The starting design is an antibody Fv modelled against a carrier domain-containing protein from Streptomycetaceae, possibly just one domain of it.

Target sequence: MNGRELLAQCVSAPGVLDSLTDDQDLREAGLNSGEIVLAVMRLEERLGRALDDDEIASVTTIAGIDALLRPAGGPTADTQDAA

Starting design: VH: EVQLVESGGGLVQPGGSLRLSCAASGFTVSKASMNWVRQAPGKGLEWVGEIKSKKDGSTTHYAESVKGRFTISRDDSKNSLYLQMNSLKTEDTAVYYCARRLSIPMEPDFSIYLLYPWGQGTTVTVSS VL: DIVMTQTPLSLSVTPGQPASISCKSSQSLENSYGYTSLNWVLQKPGQSPQRLIYEVSNRFSGVPDRFSGSGSGTDFTLKISRVEAEDVGVYYCMQEQDHATFGQGTKLEIK

Structure prediction before any mutation:
Amino acid sequence: MNGRELLAQCVSAPGVLDSLTDDQDLREAGLNSGEIVLAVMRLEERLGRALDDDEIASVTTIAGIDALLRPAGGPTADTQDAA
Amino acid sequence: EVQLVESGGGLVQPGGSLRLSCAASGFTVSKASMNWVRQAPGKGLEWVGEIKSKKDGSTTHYAESVKGRFTISRDDSKNSLYLQMNSLKTEDTAVYYCARRLSIPMEPDFSIYLLYPWGQGTTVTVSS
Amino acid sequence: DIVMTQTPLSLSVTPGQPASISCKSSQSLENSYGYTSLNWVLQKPGQSPQRLIYEVSNRFSGVPDRFSGSGSGTDFTLKISRVEAEDVGVYYCMQEQDHATFGQGTKLEIK
Repeated sequence: MNGRELLAQCVSAPGVLDSLTDDQDLREAGLNSGEIVLAVMRLEERLGRALDDDEIASVTTIAGIDALLRPAGGPTADTQDAA
Repeated sequence: EVQLVESGGGLVQPGGSLRLSCAASGFTVSKASMNWVRQAPGKGLEWVGEIKSKKDGSTTHYAESVKGRFTISRDDSKNSLYLQMNSLKTEDTAVYYCARRLSIPMEPDFSIYLLYPWGQGTTVTVSS
Repeated sequence: DIVMTQTPLSLSVTPGQPASISCKSSQSLENSYGYTSLNWVLQKPGQSPQRLIYEVSNRFSGVPDRFSGSGSGTDFTLKISRVEAEDVGVYYCMQEQDHATFGQGTKLEIK
């Protein structure tokens, strides 16, 4: 699951996400406080852990959410194919 | 999975002491504002007190009804929250819950606060 | 402390019928930004409180759309459009401007 897929579960009109860049501030793009709170809660459920204050502050862009969803060790796909 | 599990409840006489524990999993207790809330038999919920995150100075705050008798502390090595209850009274009889106070900043000087998650509760009975 | 007053304290409802719970605060819960720190929780029999509504009208994930919240200032309402058997329990309004304070609770029963 990526940040756009997670946000689609949190917003009332998922089509609004199609016009957003990954770096756009979600609140300025029209996501309300209810949608942001829900996104934080869905992230915690997905990750199986609580977010700290800095992590919660990064839930203002799709890129910030993507970074939180990224597994540790990130780009290991090339090494898996090489083996 | 984020979980809170309270323990240490029991039967105690007025004037006695009891220590409740709250074990956390899925997050670091020192990075959160942690709260105790109680519910007397047949009554509603009552906030007991809080301990702020380590980043916010680990300061403690208490409801007037328990101030001076109850102490909230945290053990980072055990990822646990404690409630030390002294000079217990019959009106302290309740189910005691621990809860995280989730803080979501919306403005420079305003956050939305939510008590989530809640533990399952532990029962304290104070009777002679 | 901000006093939260709920009415009614007990409500007996035929399944499929609506229910309405009122909550009144001793002072306005609206801040200068326009946020209103009013939440609703449900405590089902034998369980810890569970989240329903935050910021007056926003449903938490998994909360059915038959639950709705409304109000402003000092007067707030939780409505259930069609009560189901799983809705039994005690409903609390709560405010979180400083620390949580709770209404007395409204016990919902099926008759």

Numbering runs sequentially along each chain. CDR-H3 lies across the target's nonpolar V37, V40 and I56, while heavy-chain lysines meet target D52 and D54. The light chain sits along the target helix from S33 to R42. All structures and binding outcomes here come from computed predictions, not measurements. Each trial is compared with the baseline, the best design so far, and substitutions carry forward only where stated.

## Trial 1

The substitutions are heavy-chain L114->T / light-chain S61->A. L114 grazes target V37 and M41, and S61 hydrogen-bonds to target R42. The variant is predicted to bind worse. Its pose is uncertain, so the cost may lie in the lost nonpolar bulk, the lost hydroxyl or both.

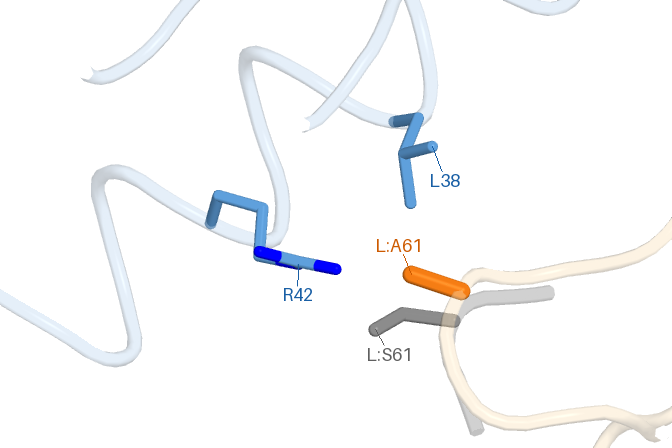
Light-chain S61->A is overlaid on the earlier pose, with the old side chain gray, the new one orange, and target L38 and R42 blue. These views use one predicted model apiece and draw its polar contacts as dashes; only those that persist from model to model count as bonds in the text.

## Trial 2

Light-chain E30->V replaces a CDR-L1 residue with no lasting target contact. Predicted binding is about the same. Valine also stays clear of the target, which probably explains the indifference, although heavy-chain M106 gains a backbone hydrogen bond to target R27.

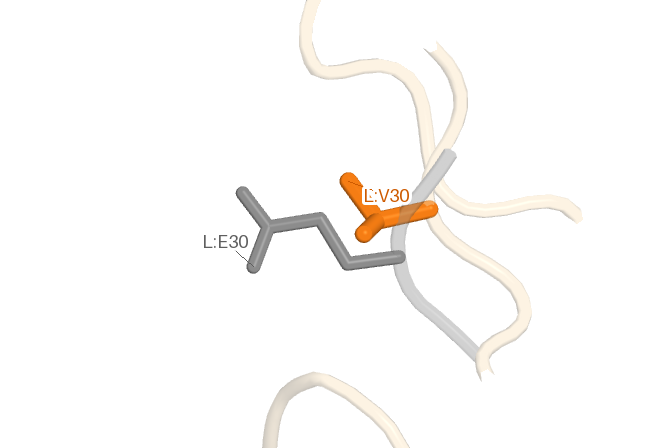
Light-chain E30->V has no target residue close enough to draw.

## Trial 3

This trial makes heavy-chain G26->S / light-chain S61->E. G26 shares a backbone hydrogen bond with target A50, and S61 bonds to target R42. The pair is predicted to stabilize the complex and enters the baseline. S26 keeps the backbone bond and rests against target R49, while E61 forms a salt bridge with R42. Either could account for the gain.

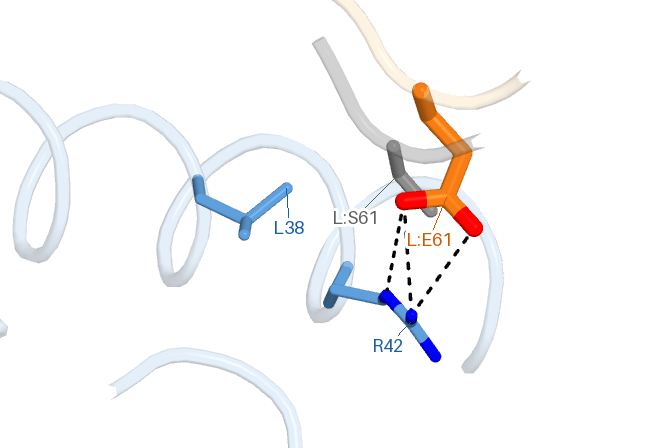
Light-chain S61->E is shown with target L38 and R42.

## Trial 4

Heavy-chain I104->V / M106->Q alters CDR-H3, where I104 contacts target V37, V40 and I56, and M106 lies against target R27, S33 and I36. Predicted binding hardly moves. Valine reaches the same partners, and glutamine keeps the S33 contact and the backbone bond to R27, suggesting that both are adequate stand-ins.

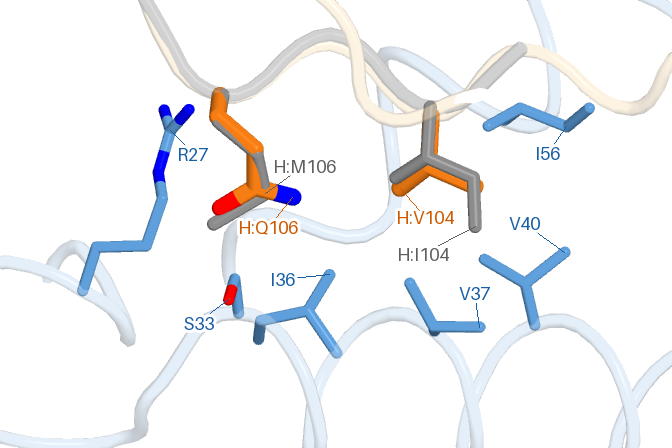
Heavy-chain I104->V / M106->Q appears with target R27, S33, I36, V37, V40 and I56.

## Trial 5

Heavy-chain S26->E / M106->D introduces two acids. S26 touches target R49 and A50, and M106 touches target R27, S33 and I36. The result is predicted to bind far worse. E26 keeps the serine's contacts, while D106 trades packing for a salt bridge with R27, and heavy-chain P105 leaves target A57. The bridge may not repay the lost packing, but neither substitution is tested alone here.

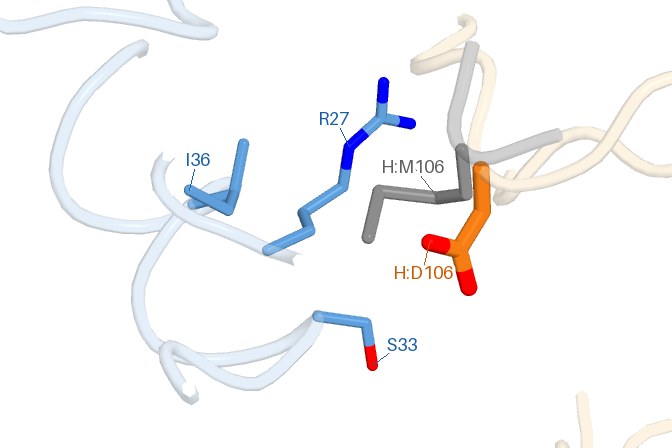
Heavy-chain M106->D is drawn beside target R27, S33 and I36.

## Trial 6

Heavy-chain R100->N replaces the CDR-H3 arginine that forms a salt bridge with target E44. This is predicted to destabilize the complex greatly. No reliable pose emerges, but a short, neutral asparagine presumably cannot match arginine's reach and charge on this acidic surface.

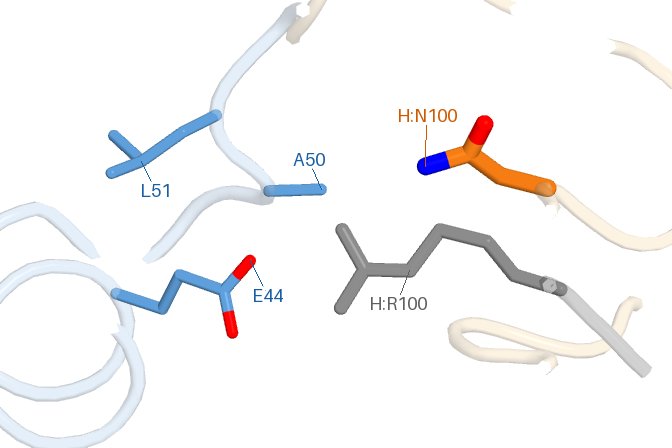
Heavy-chain R100->N is shown near target E44, A50 and L51.

## Trial 7

Light-chain E61->S restores the original CDR-L2 serine where glutamate pairs with target R42. The variant is predicted to bind better and becomes the baseline. S61 hydrogen-bonds to target E45, and heavy-chain E1 regains a backbone bond with target G48. Glutamate may have been repelled by E45 despite its salt bridge. Only heavy-chain G26->S now differs from the start, so it accounts for the net gain so far.

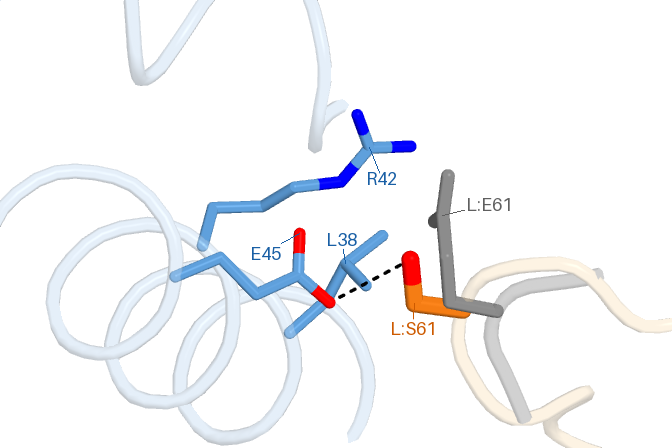
Light-chain E61->S appears with target L38, R42 and E45.

## Trial 8

Heavy-chain M106->I changes the residue lying against target R27, S33 and I36. Isoleucine is predicted to bind worse. It touches the same residues but loses the backbone hydrogen bond to R27. Branching next to the backbone may suit this loop less than long, flexible methionine or glutamine.

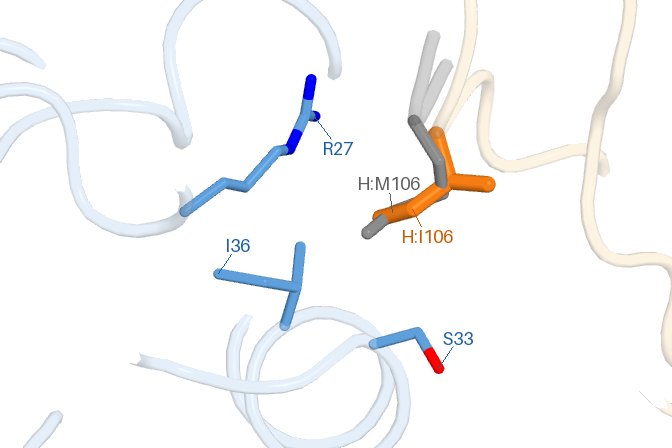
Heavy-chain M106->I is drawn with target R27, S33 and I36.

## Trial 9

In heavy-chain L102->Y / I104->V, the outgoing leucine touches target M41, and the isoleucine touches target V37, V40 and I56. Together they are predicted to stabilize the complex, and both substitutions carry forward. Y102 hydrogen-bonds to target E44 and rests against E44 and I56, while V104 keeps V37 and I56.

Elsewhere, heavy-chain R100 gains a salt bridge with target D53 and a bond to the target's L51 backbone, and heavy-chain K31 gains a backbone bond with D53. Heavy-chain D56 no longer crowds that acid, though heavy-chain E1 and V2 lose contacts with target G48 and R49. The richer polar network is a likely source of the gain.

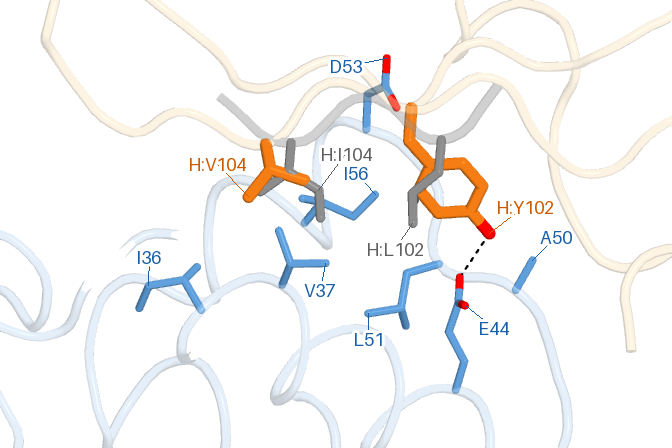
Heavy-chain L102->Y / I104->V is shown among target I36, V37, E44, A50, L51, D53 and I56.

## Trial 10

The substitutions are heavy-chain Y102->L / light-chain F60->Y. Y102 engages target E44 and I56, and F60 sits on target M41. This combination is predicted to bind worse. The pose shifts: L102 touches target V40, Y60 stays on M41, and the bonds to the target's L51 and D53 backbone disappear. Losing Y102 plausibly unsettles that network, though Y60 may contribute.

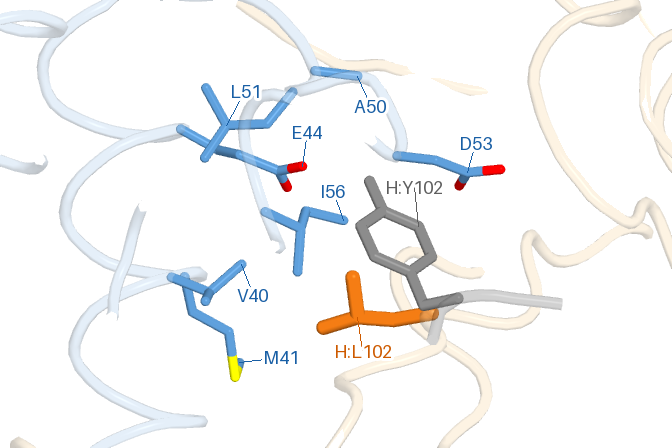
Heavy-chain Y102->L appears with target V40, M41, E44, A50, L51, D53 and I56.

## Trial 11

Light-chain Y54->R / S61->G changes two helix-facing residues. Framework Y54 covers target G34 and V37 and bonds to the G34 backbone, while S61 now bonds to target R42 and E45. The pair is predicted to destabilize the complex severely. R54 keeps the packing without the hydrogen bond, and G61 makes no lasting contact. Heavy-chain L114 and Y116 also lose target V37 and E44, respectively, so the cost probably reflects several weakened contacts.

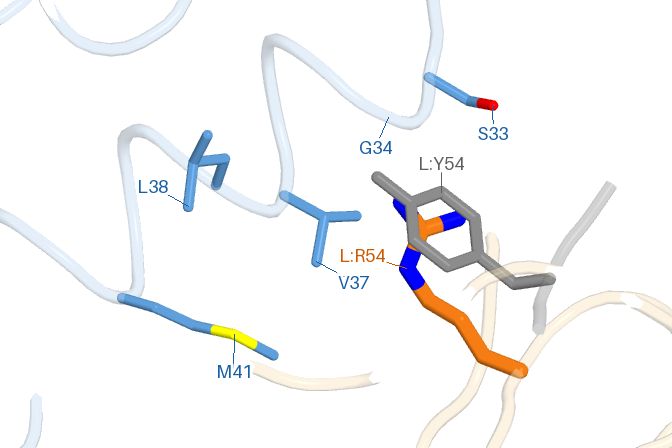
Light-chain Y54->R is drawn beside target S33, G34, V37, L38 and M41.

## Trial 12

Heavy-chain V104->I enlarges the side chain touching target V37 and I56. Predicted binding is essentially unchanged. Isoleucine keeps both partners, although heavy-chain L114 loses V37 and light-chain S61 loses target R42. Either residue seems to fit, which points to L102->Y as the source of the gain in trial 9.

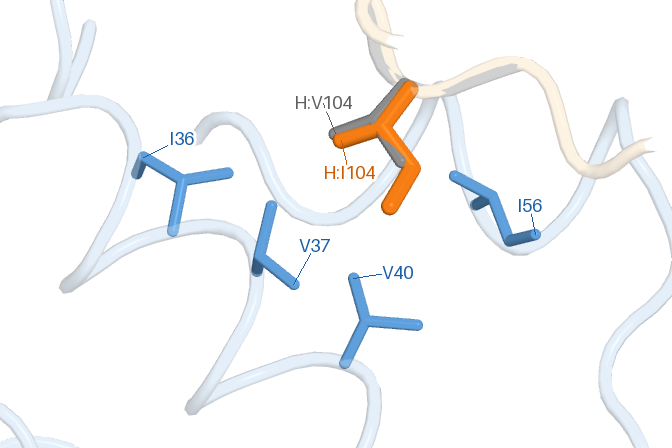
Heavy-chain V104->I is shown with target I36, V37, V40 and I56.

## Trial 13

Heavy-chain S103->E replaces a serine that only brushes target D53 and I56. The complex is predicted to be about as stable. E103 sits near the like-charged D53, and light-chain S61 loses its bond to target R42. The contacts do not explain why this is tolerated.

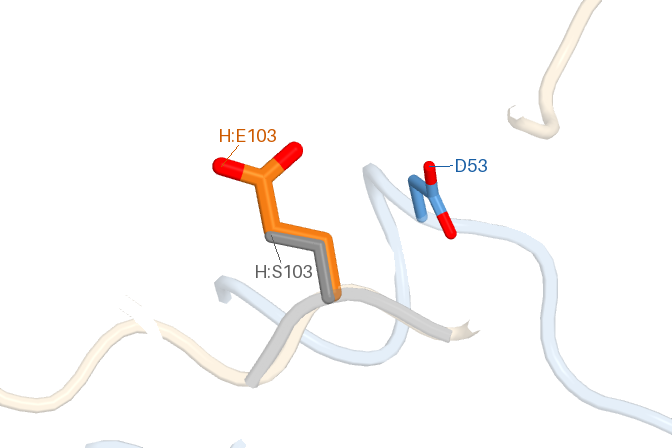
Heavy-chain S103->E appears next to target D53.

## Trial 14

Light-chain N58->D / F60->S alters CDR-L2, where N58 skims target S33 and G34 and F60 leans on target M41. The variant is predicted to bind worse. D58 grazes G34, and S60 still touches M41. Heavy-chain K31 gains a salt bridge with target D54, but heavy-chain L114 and Y116 lose target V37 and E44. Small, polar serine probably covers methionine poorly, though the added acid may also matter.

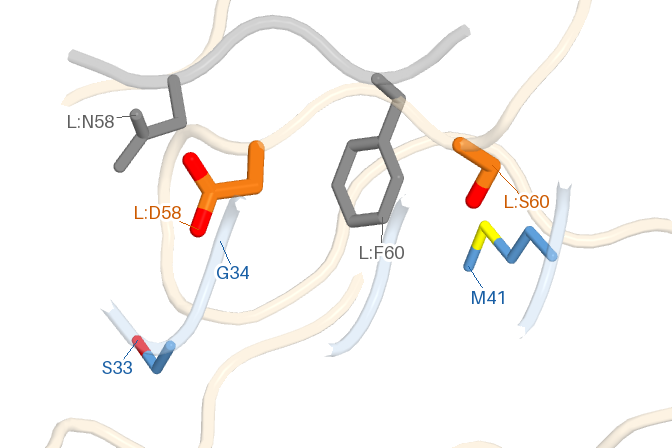
Light-chain N58->D / F60->S is drawn with target S33, G34 and M41.

## Trial 15

This trial combines heavy-chain P105->H / light-chain Y35->G. P105 touches target A57 and bonds through its backbone to target R27, while Y35 rests on target S33. The design is predicted to bind far worse, and its placement is uncertain. Losing proline's rigidity, tyrosine's bulk or both could be responsible.

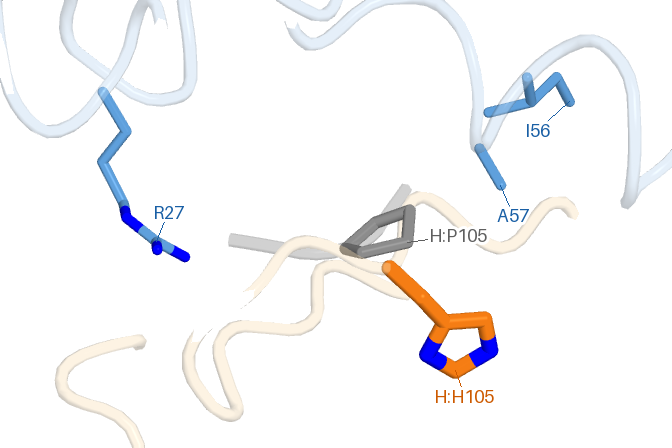
Heavy-chain P105->H is shown near target R27, I56 and A57.

## Trial 16

Heavy-chain L114->G / Y116->F changes the end of CDR-H3, where L114 contacts target V37 and Y116 hydrogen-bonds to target E44. These substitutions are predicted to destabilize the complex sharply. G114 has no stable contact, and F116 only skims E44. Heavy-chain Y102 loses its E44 bond, heavy-chain R100 switches from target D53 to E44, and heavy-chain K31 loses its bridge to target D52. One or both of the replaced residues likely support the wider polar network.

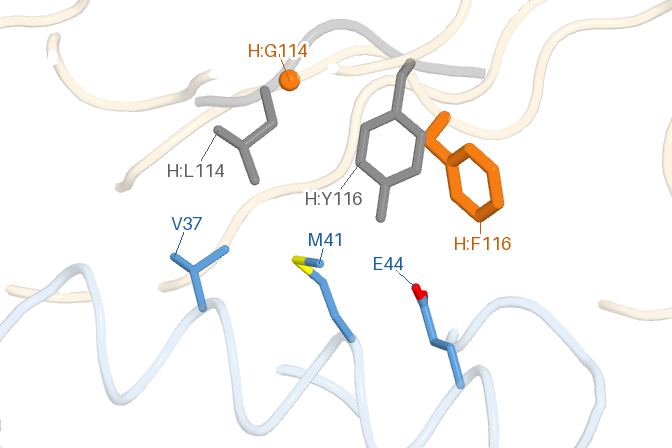
Heavy-chain L114->G / Y116->F appears with target V37, M41 and E44.

## Trial 17

Heavy-chain M106->D, now alone, replaces the methionine against target R27, S33 and I36. It is predicted to bind far worse. D106 leaves that patch, touches target A57 and lies near the like-charged target D53. Lost packing is common to both aspartate variants and is the likelier shared cause, perhaps compounded here by repulsion.

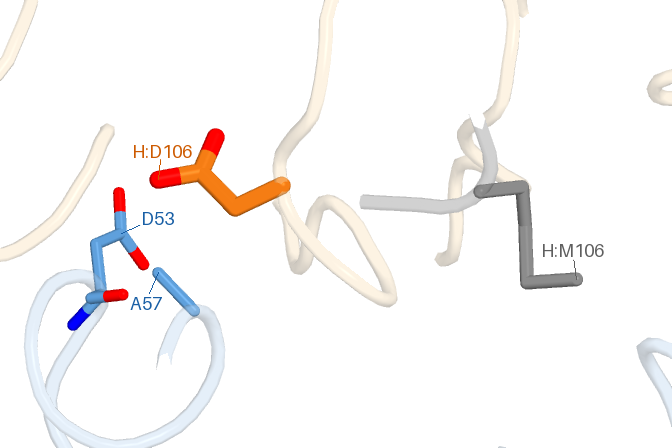
Heavy-chain M106->D is drawn with target D53 and A57, with the old binder overlaid on the new pose.

## The resulting design

The best design overall comes from trial 9. It carries heavy-chain G26->S / L102->Y / I104->V, has a confidently modelled interface, and is predicted to bind far better than the start.

Final design: VH: EVQLVESGGGLVQPGGSLRLSCAASSFTVSKASMNWVRQAPGKGLEWVGEIKSKKDGSTTHYAESVKGRFTISRDDSKNSLYLQMNSLKTEDTAVYYCARRYSVPMEPDFSIYLLYPWGQGTTVTVSS VL: DIVMTQTPLSLSVTPGQPASISCKSSQSLENSYGYTSLNWVLQKPGQSPQRLIYEVSNRFSGVPDRFSGSGSGTDFTLKISRVEAEDVGVYYCMQEQDHATFGQGTKLEIK

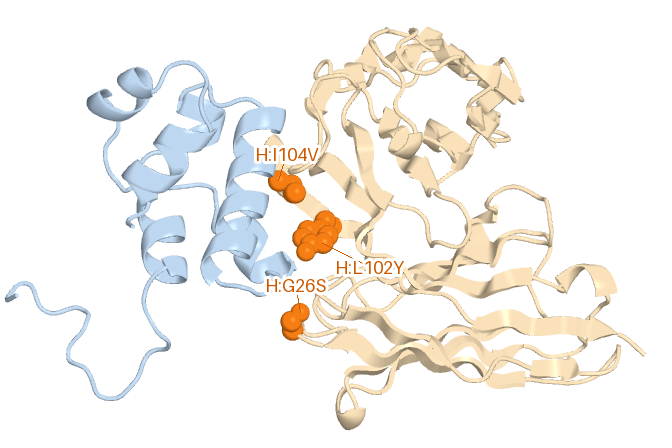
The whole final complex shows the target in pale blue, the binder in pale orange, and side chains that differ from the start as orange spheres.

On the target's acidic surface, the predictions favor positive charges and hydrogen-bond donors: heavy-chain R100 at D53, and heavy-chain Y102 and Y116 at E44. Heavy-chain K31 and K55 pair with target D52 and D54 but are untested. Beside target R49, serine is favored over glycine at heavy-chain position 26.

Over the nonpolar surface, they favor valine or isoleucine at heavy-chain position 104 for target V37 and I56, and a long, flexible, neutral residue at 106. Paired substitutions also suggest keeping heavy-chain P105 and L114 and the light-chain aromatics Y35, Y54 and F60. At light-chain position 61, a small hydroxyl suits target R42 and E45.

The predictions argue against aspartate or isoleucine at heavy-chain 106, asparagine in place of heavy-chain R100, and stripping contacting side chains to glycine. A new salt bridge does not by itself ensure better predicted binding, particularly when it costs packing or puts an acid beside another acid.